# Shaping a nanobody against an ArsR/SmtB family regulator

The target is a metalloregulator from Pseudonocardiaceae, an ArsR/SmtB family transcription factor. Its site combines an acidic helical stretch, adjoining loops and two tryptophans on strands.

Target sequence: MRSDDAISAAGLFKALADPVRVQLVALVRQAPAGEACFCDLADEFDMPQSSLSHHLKILVTAGVLSRERRGTWSWYRIEPGPLETLESLLQPGGPFREHPEDMARRGRCD

Starting nanobody: DVQLVESGGGLVQAGGSLRLSCAASGFTVSDHRMYWGRQAPGKGREWVSGISRLRGKTAYASSVKGRFTISRDNAKNTLYLQMNNLKPEDTALYYCVKNDDPSGSIYKLPEPGAYWGQGTQVTVSS

The predicted pose of the binder on its target:
């Protein structure tokens, strides 16, 4: 794993290192058409709007979400690239994990 | 066409229970914020309960919290209000409410332009 890949990955993990931000990403991902209005997200949390906005800003700054203003309200969408990066790190055969079956098959035809 | 048809109201003694139903058509209940509101004689409309569209999070007015439960049945496209331990001050015309746009909050009745049913009367005798 290259140094700048490690820096990028660390930034993504840091942005997701909060229960509220994990929930926000899941809510946006599960939302119809893969996008959610700030007001829809605000329904789901018992916190001031300024606190929720702060969490969303962290996710947008890290590139996990994109933000688009539509009239009065901002809409949030999952950026696929960062999540694909995290997925590739954690999958069997990725930088963090060896696939359980790969040890038996290395250097051999399956 | 959007339609909201409330039912299940009636006369009940204090301490009793009722379950209100709101049959919805012209839209999918789970795609929208939904609410119960009520209006007592000579008073304005009051927010009773709301349910969020994303995960169905519920919210209640302090006067009904712990006694009323909002729920929805997506298969029947129906909103419910289970009312337990009813009190004379719960006497009102109860309305099913749909928010017409994506803005708003489940913690208060929506702005003008929302869809309201005709209401179902609940009368609680002492």
């Amino acid at each position: 794993m290259r140094s700048d890949d490690a820096i990028s990955a660390a930034g993504l993990f840091k942005a997701l290192a909060d229960p509220v931000r994990v929930q926000l990403v899941a809510l946006v991902r599960q939302a119809p058409a893969g996008e959610a209005c700030f007001c829809d997200l605000a329904d789901e949390f018992d916190m001031p709007q300024s606190s929720l906005s702060h969490h969303l800003k962290i996710l947008v700054t890290a590139g996990v979400l994109s933000r688009e203003r539509r009239g009065t309200w901002s809409w949030y969408r999952i950026e696929p690239g960062p999540l694909e990066t995290l997925e590739s790190l954690l999958q069997p055969g990725g930088p963090f994990r060896e696939h359980p079956e790969d040890m038996a098959r290395r250097g051999r035809c399956d | 066409d959007v339609q909201l048809v409330e039912s299940g109201g009636g006369l009940v003694q204090a301490g009793g229970s009722l379950r209100l139903s709101c049959a919805a058509s012209g839209f999918t209940v789970s795609d929208h914020r939904m609410y119960w509101g009520r209006q007592a004689p000579g008073k304005g409309r009051e927010w009773v309960s709301g349910i969020s569209r994303l995960r169905g999070k519920t919210a209640y007015a302090s006067s009904v919290k712990g006694r009323f439960t909002i729920s929805r049945d997506n298969a029947k496209n129906t909103l419910y209000l289970q009312m337990n331990n009813l009190k004379p001050e719960d006497t009102a015309l109860y309305y099913c409410v749909k928010n017409d746009d994506p803005s708003g909050s489940i913690y208060k009745l929506p702005e003008p332009g929302a869809y309201w049913g005709q209401g179902t009367q609940v009368t609680v005798s002492s």

Numbering is sequential along each chain, not by an antibody scheme. Every structure here is predicted, and every binding outcome is computed from those structures rather than measured.

The target's Asp40, Asp43, Glu44 and Asp46 form the acidic patch, with Leu27, Cys37, Cys39, Trp73 and Trp75 around it. The binder meets them with Arg33 in CDR1, positions 52 to 57 in CDR2 and positions 102 to 107 in CDR3. All mutations are in the binder, and each step is made on and compared with the running best, initially the starting nanobody.

## Around the target's Asp43 and Glu44

Q: Step 1 puts aspartate in place of Ser105 and histidine in place of Tyr107. What happens?

A: The variant comes out behind in the prediction. Ser105 only grazes the target's Asp43, and aspartate brings a like charge close to it, probably a repulsive one. His107 loses tyrosine's hydrogen bond to the Asp43 backbone, and the binder's Pro102 slips off the target's Trp75.

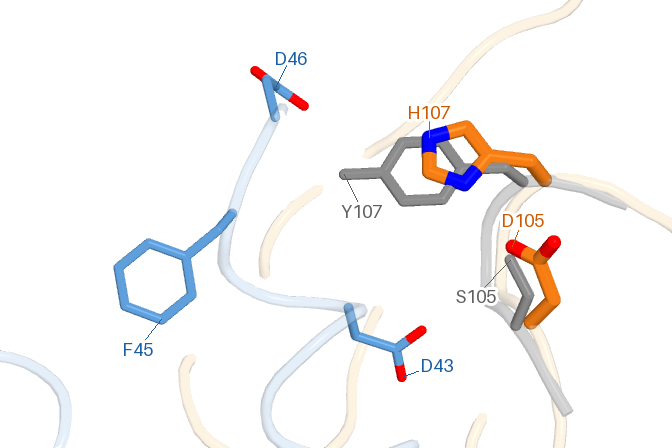
Histidine at 107 and aspartate at 105 near the target's Asp43, Phe45 and Asp46, with old side chains gray, new ones orange and target residues blue. Only one of the repeated predictions is pictured each time, with dashes for its possible hydrogen bonds; the text counts only contacts that most of the models share.

Q: What follows in step 2 from valine in place of Arg33, proline in place of Ser52 and valine in place of Pro102?

A: It falls far behind in silico, with no reliable placement on the target. Arg33 normally forms salt bridges with the target's Asp40 and Asp43 and hydrogen-bonds to the Cys39 backbone. Valine can do neither, a plausible cost, though the other mutations may contribute.

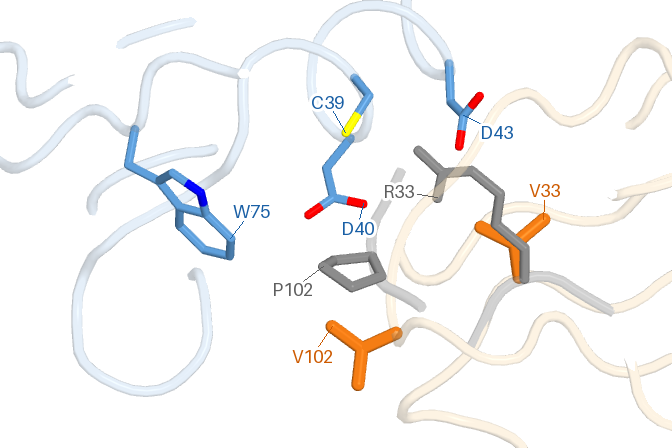
Valines at 33 and 102, overlaid on the earlier pose, with the target's Cys39, Asp40, Asp43 and Trp75.

Q: How does step 3 fare, with methionine in place of Ser52 and aspartate in place of Ser103?

A: It underperforms badly in silico, and its pose is uncertain. Ser52 rests against the target's Asp43 and hydrogen-bonds to Glu44, a role methionine's longer, nonpolar chain may not fill. Aspartate adds charge where Ser103 meets the target's Trp73.

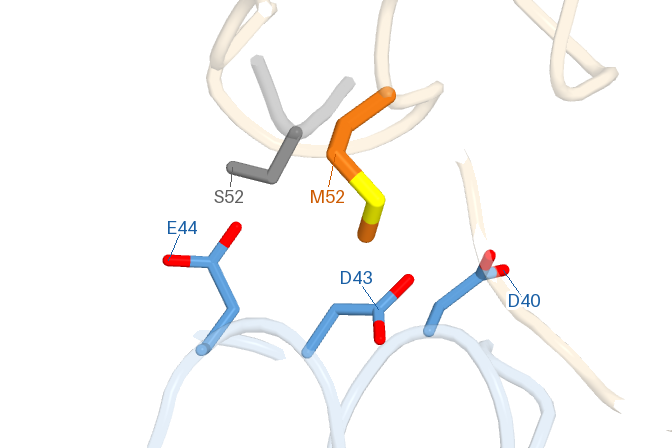
Methionine at 52 with the target's Asp40, Asp43 and Glu44.

Q: Step 4 tries isoleucine in place of Ser52 and phenylalanine in place of Leu54. What results?

A: The prediction puts it far behind, without a dependable complex. Isoleucine lacks serine's hydroxyl, and phenylalanine may crowd the spot where Leu54 lies against the target's Ala31, Asp40 and Glu44.

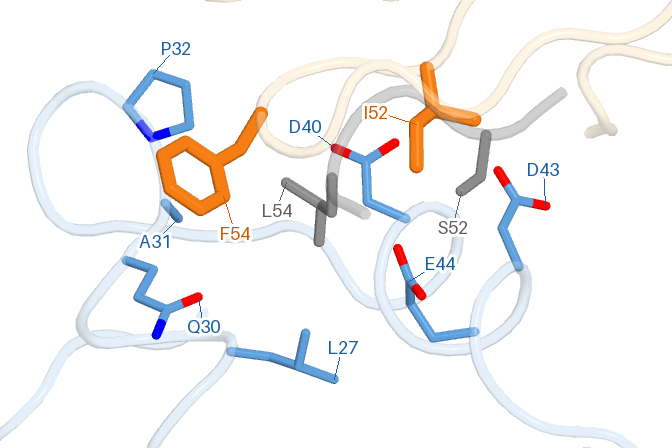
Isoleucine at 52 and phenylalanine at 54 near the target's Leu27, Ala31, Asp40, Asp43 and Glu44.

## CDR3 and the neighbouring loops

Q: Step 5 has leucine in place of Ser103, asparagine in place of Gly104 and leucine in place of Ile106. How does it do?

A: It lands far behind in the prediction, with no trustworthy pose. Gly104 only brushes the target's Cys39 and Asp43, but glycine allows unusual backbone turns. Losing it might disturb Ile106's neighbouring position, which packs against Asp43 and hydrogen-bonds to it through the backbone.

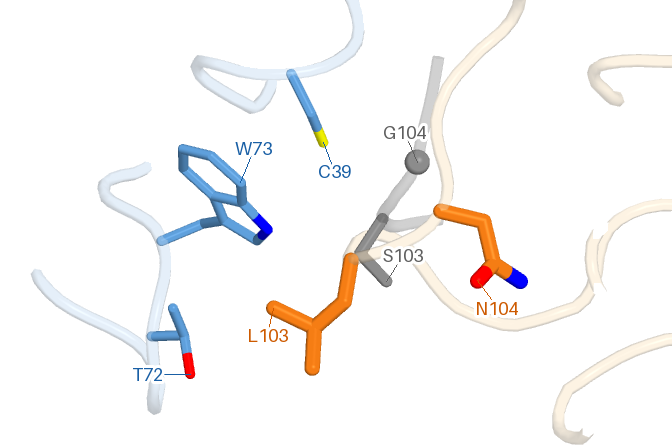
Leucine at 103 and asparagine at 104 with the target's Cys39, Thr72 and Trp73.

Q: What about step 6, with histidine in place of Ser105 and tyrosine in place of Ile106?

A: In silico it underperforms by a wide margin. Both original residues sit by the target's Asp43, where two rings may be too bulky, but no convincing pose emerges to check this.

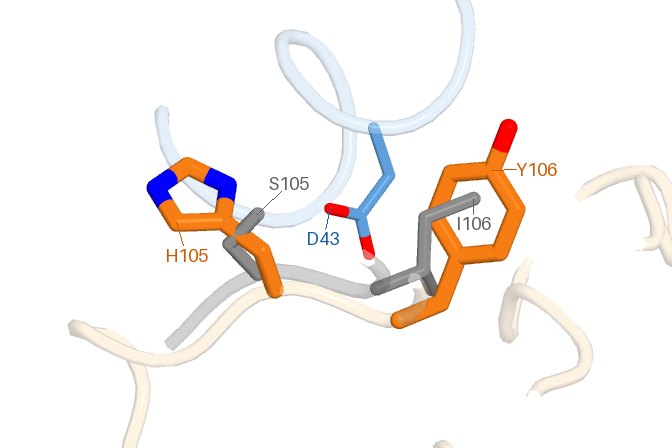
Histidine at 105 and tyrosine at 106 beside the target's Asp43.

Q: Where does step 7 land, with alanine in place of Ser52, leucine in place of Gly104 and threonine in place of Ile106?

A: Far behind in the prediction, and without a settled pose. Alanine is small, so bulk at 52 cannot explain this result. Every replacement there removes the hydroxyl that bonds to the target's Glu44, though each comes with other mutations.

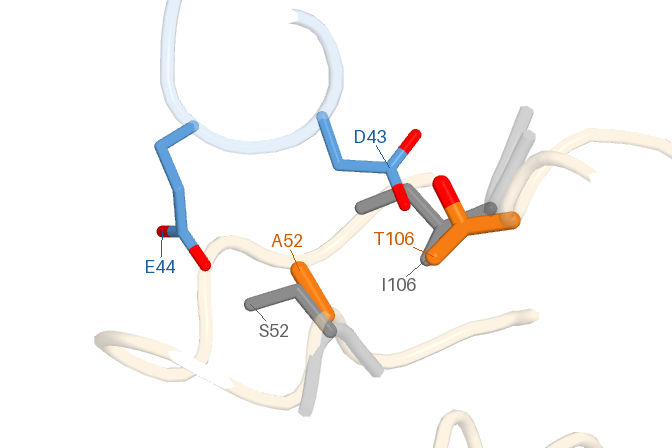
Alanine at 52 and threonine at 106 with the target's Asp43 and Glu44.

Q: Step 8 brings tryptophan in place of Arg33, arginine in place of Lys57 and tryptophan in place of Ser103. What is the outcome?

A: It underperforms heavily in silico and cannot be placed with confidence. Arginine keeps the charge with which Lys57 pairs with the target's Asp46. Losing Arg33's salt bridges is a likelier cause, although that remains an inference.

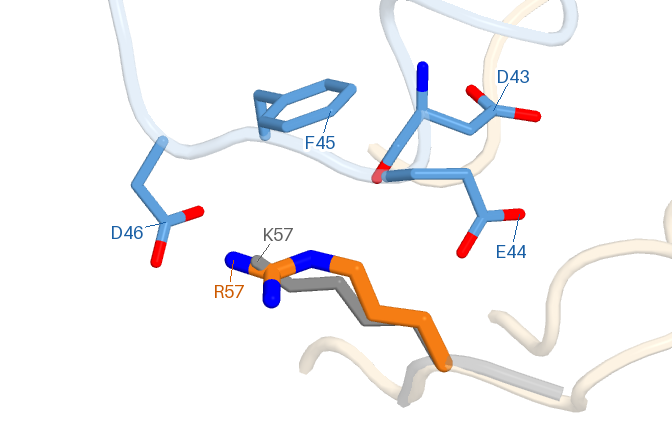
Arginine at 57, overlaid on the earlier pose, with the target's Asp43, Glu44, Phe45 and Asp46.

## The edges of the acidic patch

Q: Step 9 uses glutamate in place of Arg55 and arginine in place of Tyr107. What happens?

A: It comes out ahead in the prediction and becomes the running best. Arg107 keeps the hydrogen bond to the target's Asp43 backbone, adds one to the Phe45 backbone and forms a salt bridge with Asp46. Glu55 loses a salt bridge to the target's Glu44 but retains the backbone bond to it and the packing against Leu27. Arginine's reach and charge probably explain the gain.

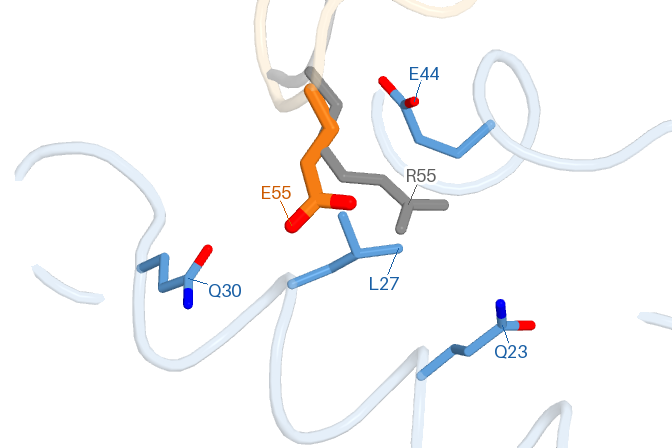
Glutamate at 55 with the target's Gln23, Leu27, Gln30 and Glu44.

Q: How does step 10 do, with leucine in place of Glu55, isoleucine in place of Pro102 and tyrosine in place of Ser103?

A: It outperforms the running best in silico, and all three mutations carry forward. Ser103 packs only against the target's Trp73, whereas Tyr103 spreads across Cys37, Cys39, Trp73 and Trp75 and hydrogen-bonds to Trp75. Ile102 packs against Trp75, which proline by now only skims.

Leu55 removes a negative charge beside the target's Glu44 and lies against both it and Leu27. The binder's Leu54 trades Ala31 and Glu44 for Leu27. Better coverage of these largely nonpolar edges plausibly helps, but the credit cannot be divided.

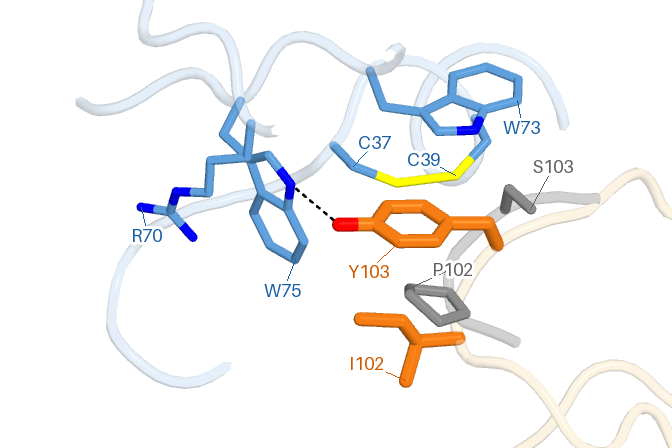
Isoleucine at 102 and tyrosine at 103 with the target's Cys37, Cys39, Arg70, Trp73 and Trp75.

Q: Step 11 places phenylalanine in place of Leu55, leucine in place of Gly56 and tryptophan in place of Lys57. What results?

A: It drops far behind in the prediction, leaving no credible pose. Three larger side chains may overfill the space by the target's Glu44, and tryptophan cannot replace Lys57's salt bridge to Asp46.

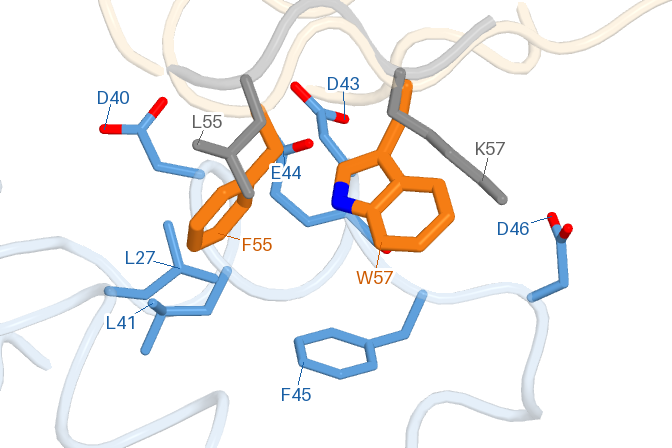
Phenylalanine at 55 and tryptophan at 57, overlaid on the earlier pose, near the target's Leu27, Glu44 and Asp46.

Q: What comes of isoleucine in place of Leu54 and valine in place of Ile102 in step 12?

A: The pair underperforms in silico. Ile54 keeps the target's Leu27 but swaps Asp40 for Ala31, and Val102 still meets Trp75. Such similar contacts leave the loss largely unexplained.

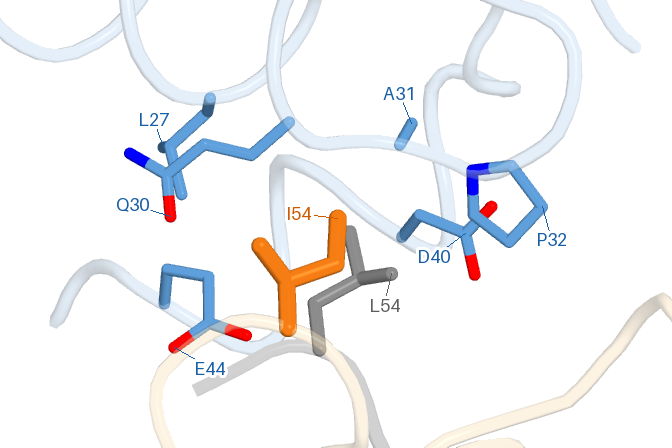
Isoleucine at 54 with the target's Leu27, Ala31, Asp40 and Glu44.

## CDR3 from Trp75 to Asp46

Q: Step 13 tests serine in place of Tyr103 and serine in place of Gly104. How does it fare?

A: The prediction leaves it far behind. Ser103 gives up tyrosine's broad contact and scarcely reaches the target's Cys39 and Trp73, while the binder's Ile102 moves from Trp75 to Trp73. Ser104 stays as marginal as glycine, so any cost there may lie in loop shape.

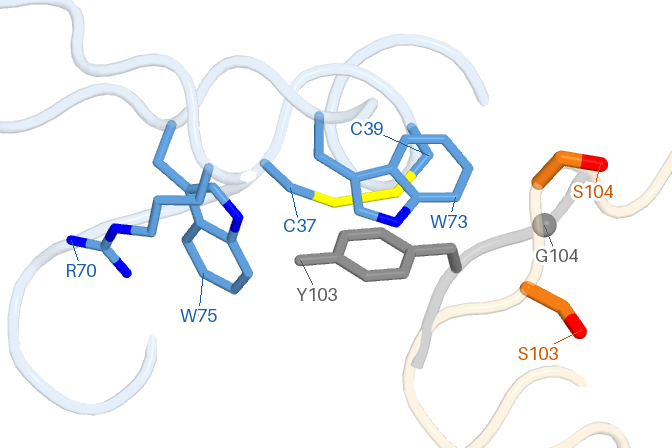
Serines at 103 and 104 near the target's Cys37, Cys39, Trp73 and Trp75.

Q: And step 14, with arginine in place of Ile106 and asparagine in place of Arg107?

A: It underperforms sharply in silico. Arg106 gains salt bridges to the target's Asp43 and Asp46, but Asn107 holds no steady contact, losing arginine's Asp46 bridge and its bonds to the Ala42, Asp43 and Phe45 backbone. The binder's Arg33 also loses its bond to Cys39. Where the positive charge sits seems to matter.

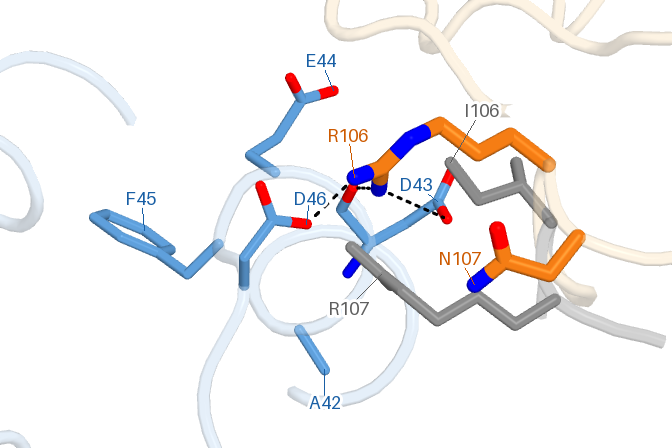
Arginine at 106 and asparagine at 107 with the target's Ala42, Asp43, Phe45 and Asp46.

Q: Step 15 combines isoleucine in place of Arg53, histidine in place of Leu55 and phenylalanine in place of Tyr103. What happens?

A: It ends far behind in the prediction, its placement unresolved. Isoleucine cannot make Arg53's salt bridge to the target's Asp40, histidine is more polar against Leu27, and phenylalanine lacks tyrosine's hydroxyl. Any of these could contribute.

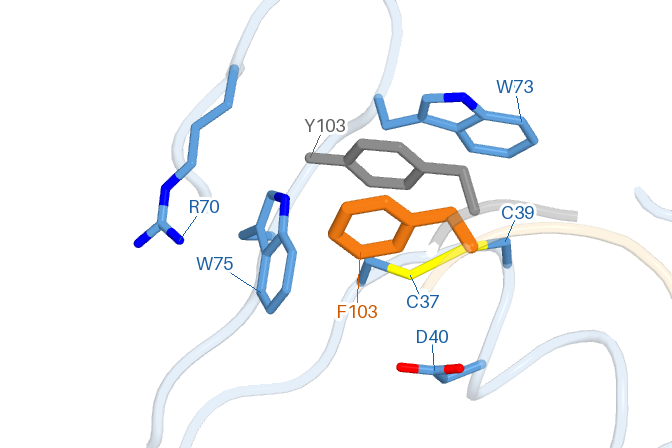
Phenylalanine at 103, overlaid on the earlier pose, with the target's Cys37, Cys39, Trp73 and Trp75.

Q: How does step 16 do, with asparagine in place of Gly56 and phenylalanine in place of Tyr103?

A: It comes out behind in the prediction. Phe103 keeps tyrosine's packing but loses the hydrogen bond to the target's Trp75, and Asn56 loses glycine's faint contact with Glu44. The hydroxyl may therefore help. Since a pose survives here, the CDR2 mutations probably deepen step 15's loss.

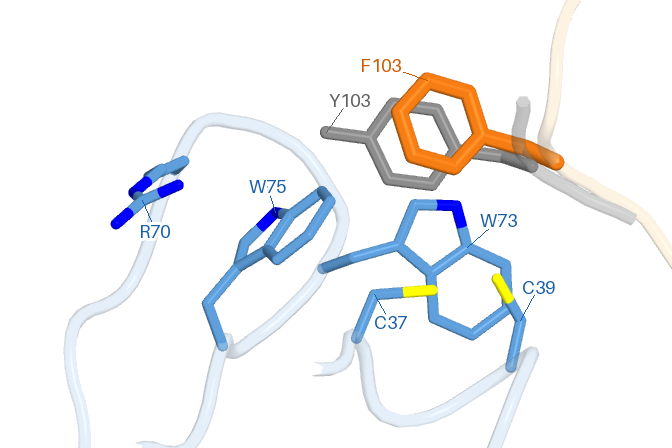
Phenylalanine at 103 with the target's Cys37, Cys39, Arg70, Trp73 and Trp75.

Q: Step 17 restores proline in place of Ile102 and serine in place of Tyr103. What results?

A: In silico, the reversion underperforms. Both positions leave the target's Trp75, although Ser103 packs against Trp73 and hydrogen-bonds to it. This supports the isoleucine and tyrosine as a pair. The loss is smaller than in step 13, hinting that Ser104 carries its own cost there.

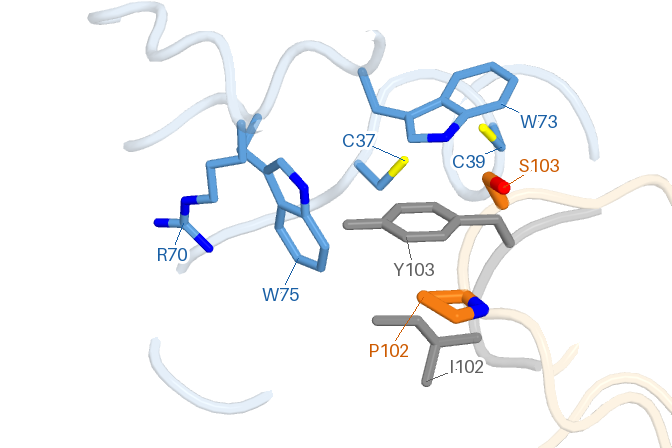
Proline at 102 and serine at 103 near the target's Cys37, Cys39, Trp73 and Trp75.

## CDR2 beside the target's Leu27

Q: What follows in step 18 from tyrosine in place of Leu54, isoleucine in place of Leu55 and glycine in place of Ser105?

A: The variant trails far behind in the prediction, with no firm pose. Both leucines lie against the target's Leu27, and differently shaped side chains may fit less well. Glycine could also loosen CDR3.

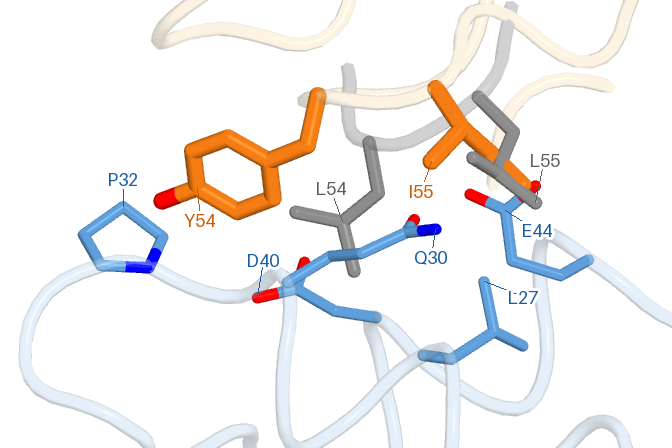
Tyrosine at 54 and isoleucine at 55 with the target's Leu27, Pro32, Asp40 and Glu44.

Q: Step 19 has tyrosine in place of Leu54, asparagine in place of Lys57 and isoleucine in place of Gly104. How does it do?

A: It underperforms greatly in silico. Tyr54 leaves the target's Leu27 for Pro32 and Glu44, and Asn57 reduces the Asp46 salt bridge to a hydrogen bond. Ile104 finds no lasting contact, while the binder's Arg33, Ile102 and Tyr103 each lose one, suggesting a wider shift.

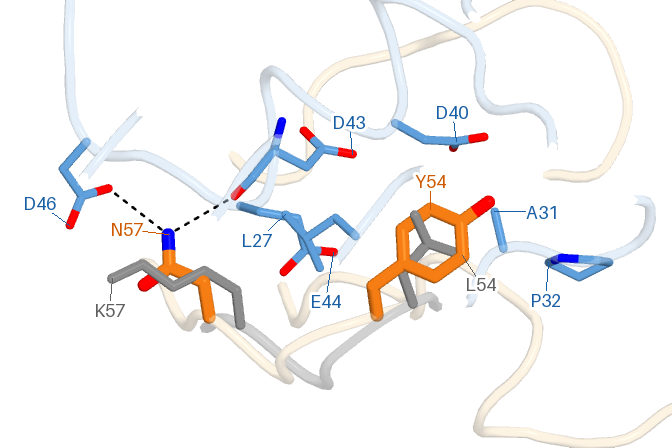
Tyrosine at 54 and asparagine at 57 with the target's Leu27, Pro32, Asp40, Glu44 and Asp46.

## The whole interface

The overall best comes from step 10, with leucine in place of Arg55, isoleucine in place of Pro102, tyrosine in place of Ser103 and arginine in place of Tyr107. It comes out far ahead of the start in the prediction, with a moderately confident interface.

Final nanobody: DVQLVESGGGLVQAGGSLRLSCAASGFTVSDHRMYWGRQAPGKGREWVSGISRLLGKTAYASSVKGRFTISRDNAKNTLYLQMNNLKPEDTALYYCVKNDDIYGSIRKLPEPGAYWGQGTQVTVSS

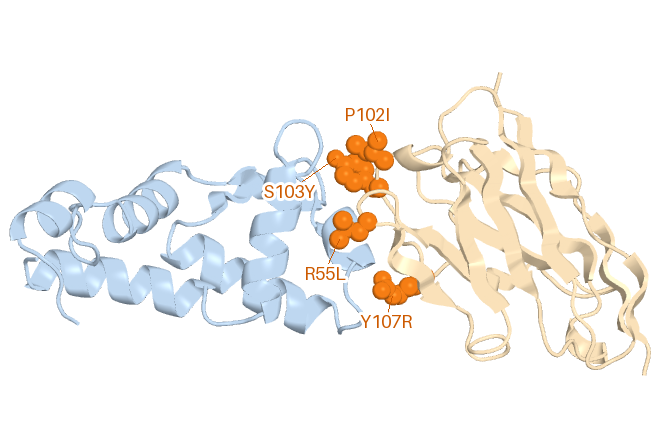
The final complex, with the target pale blue, the binder pale orange and side chains that differ from the start as orange spheres.

The predictions favor well-placed positive charges on the binder: Arg33 and Arg53 for the target's Asp40, Arg33 also for Asp43, and Lys57 and Arg107 for Asp46. Between them, they favor a small hydrogen-bonding Ser52 at the target's Glu44 and Ile106 against Asp43. At the edges, they favor binder leucines at 54 and 55 against the target's Leu27, with Ile102 and a hydroxyl-bearing ring at 103 over the tryptophans and cysteines.

They disfavor variants that remove those charges, put an acid beside the target's Asp43, replace the binder's Gly56 or Gly104, or add rings to CDR2. Because every step combines mutations, each single-position preference remains an inference.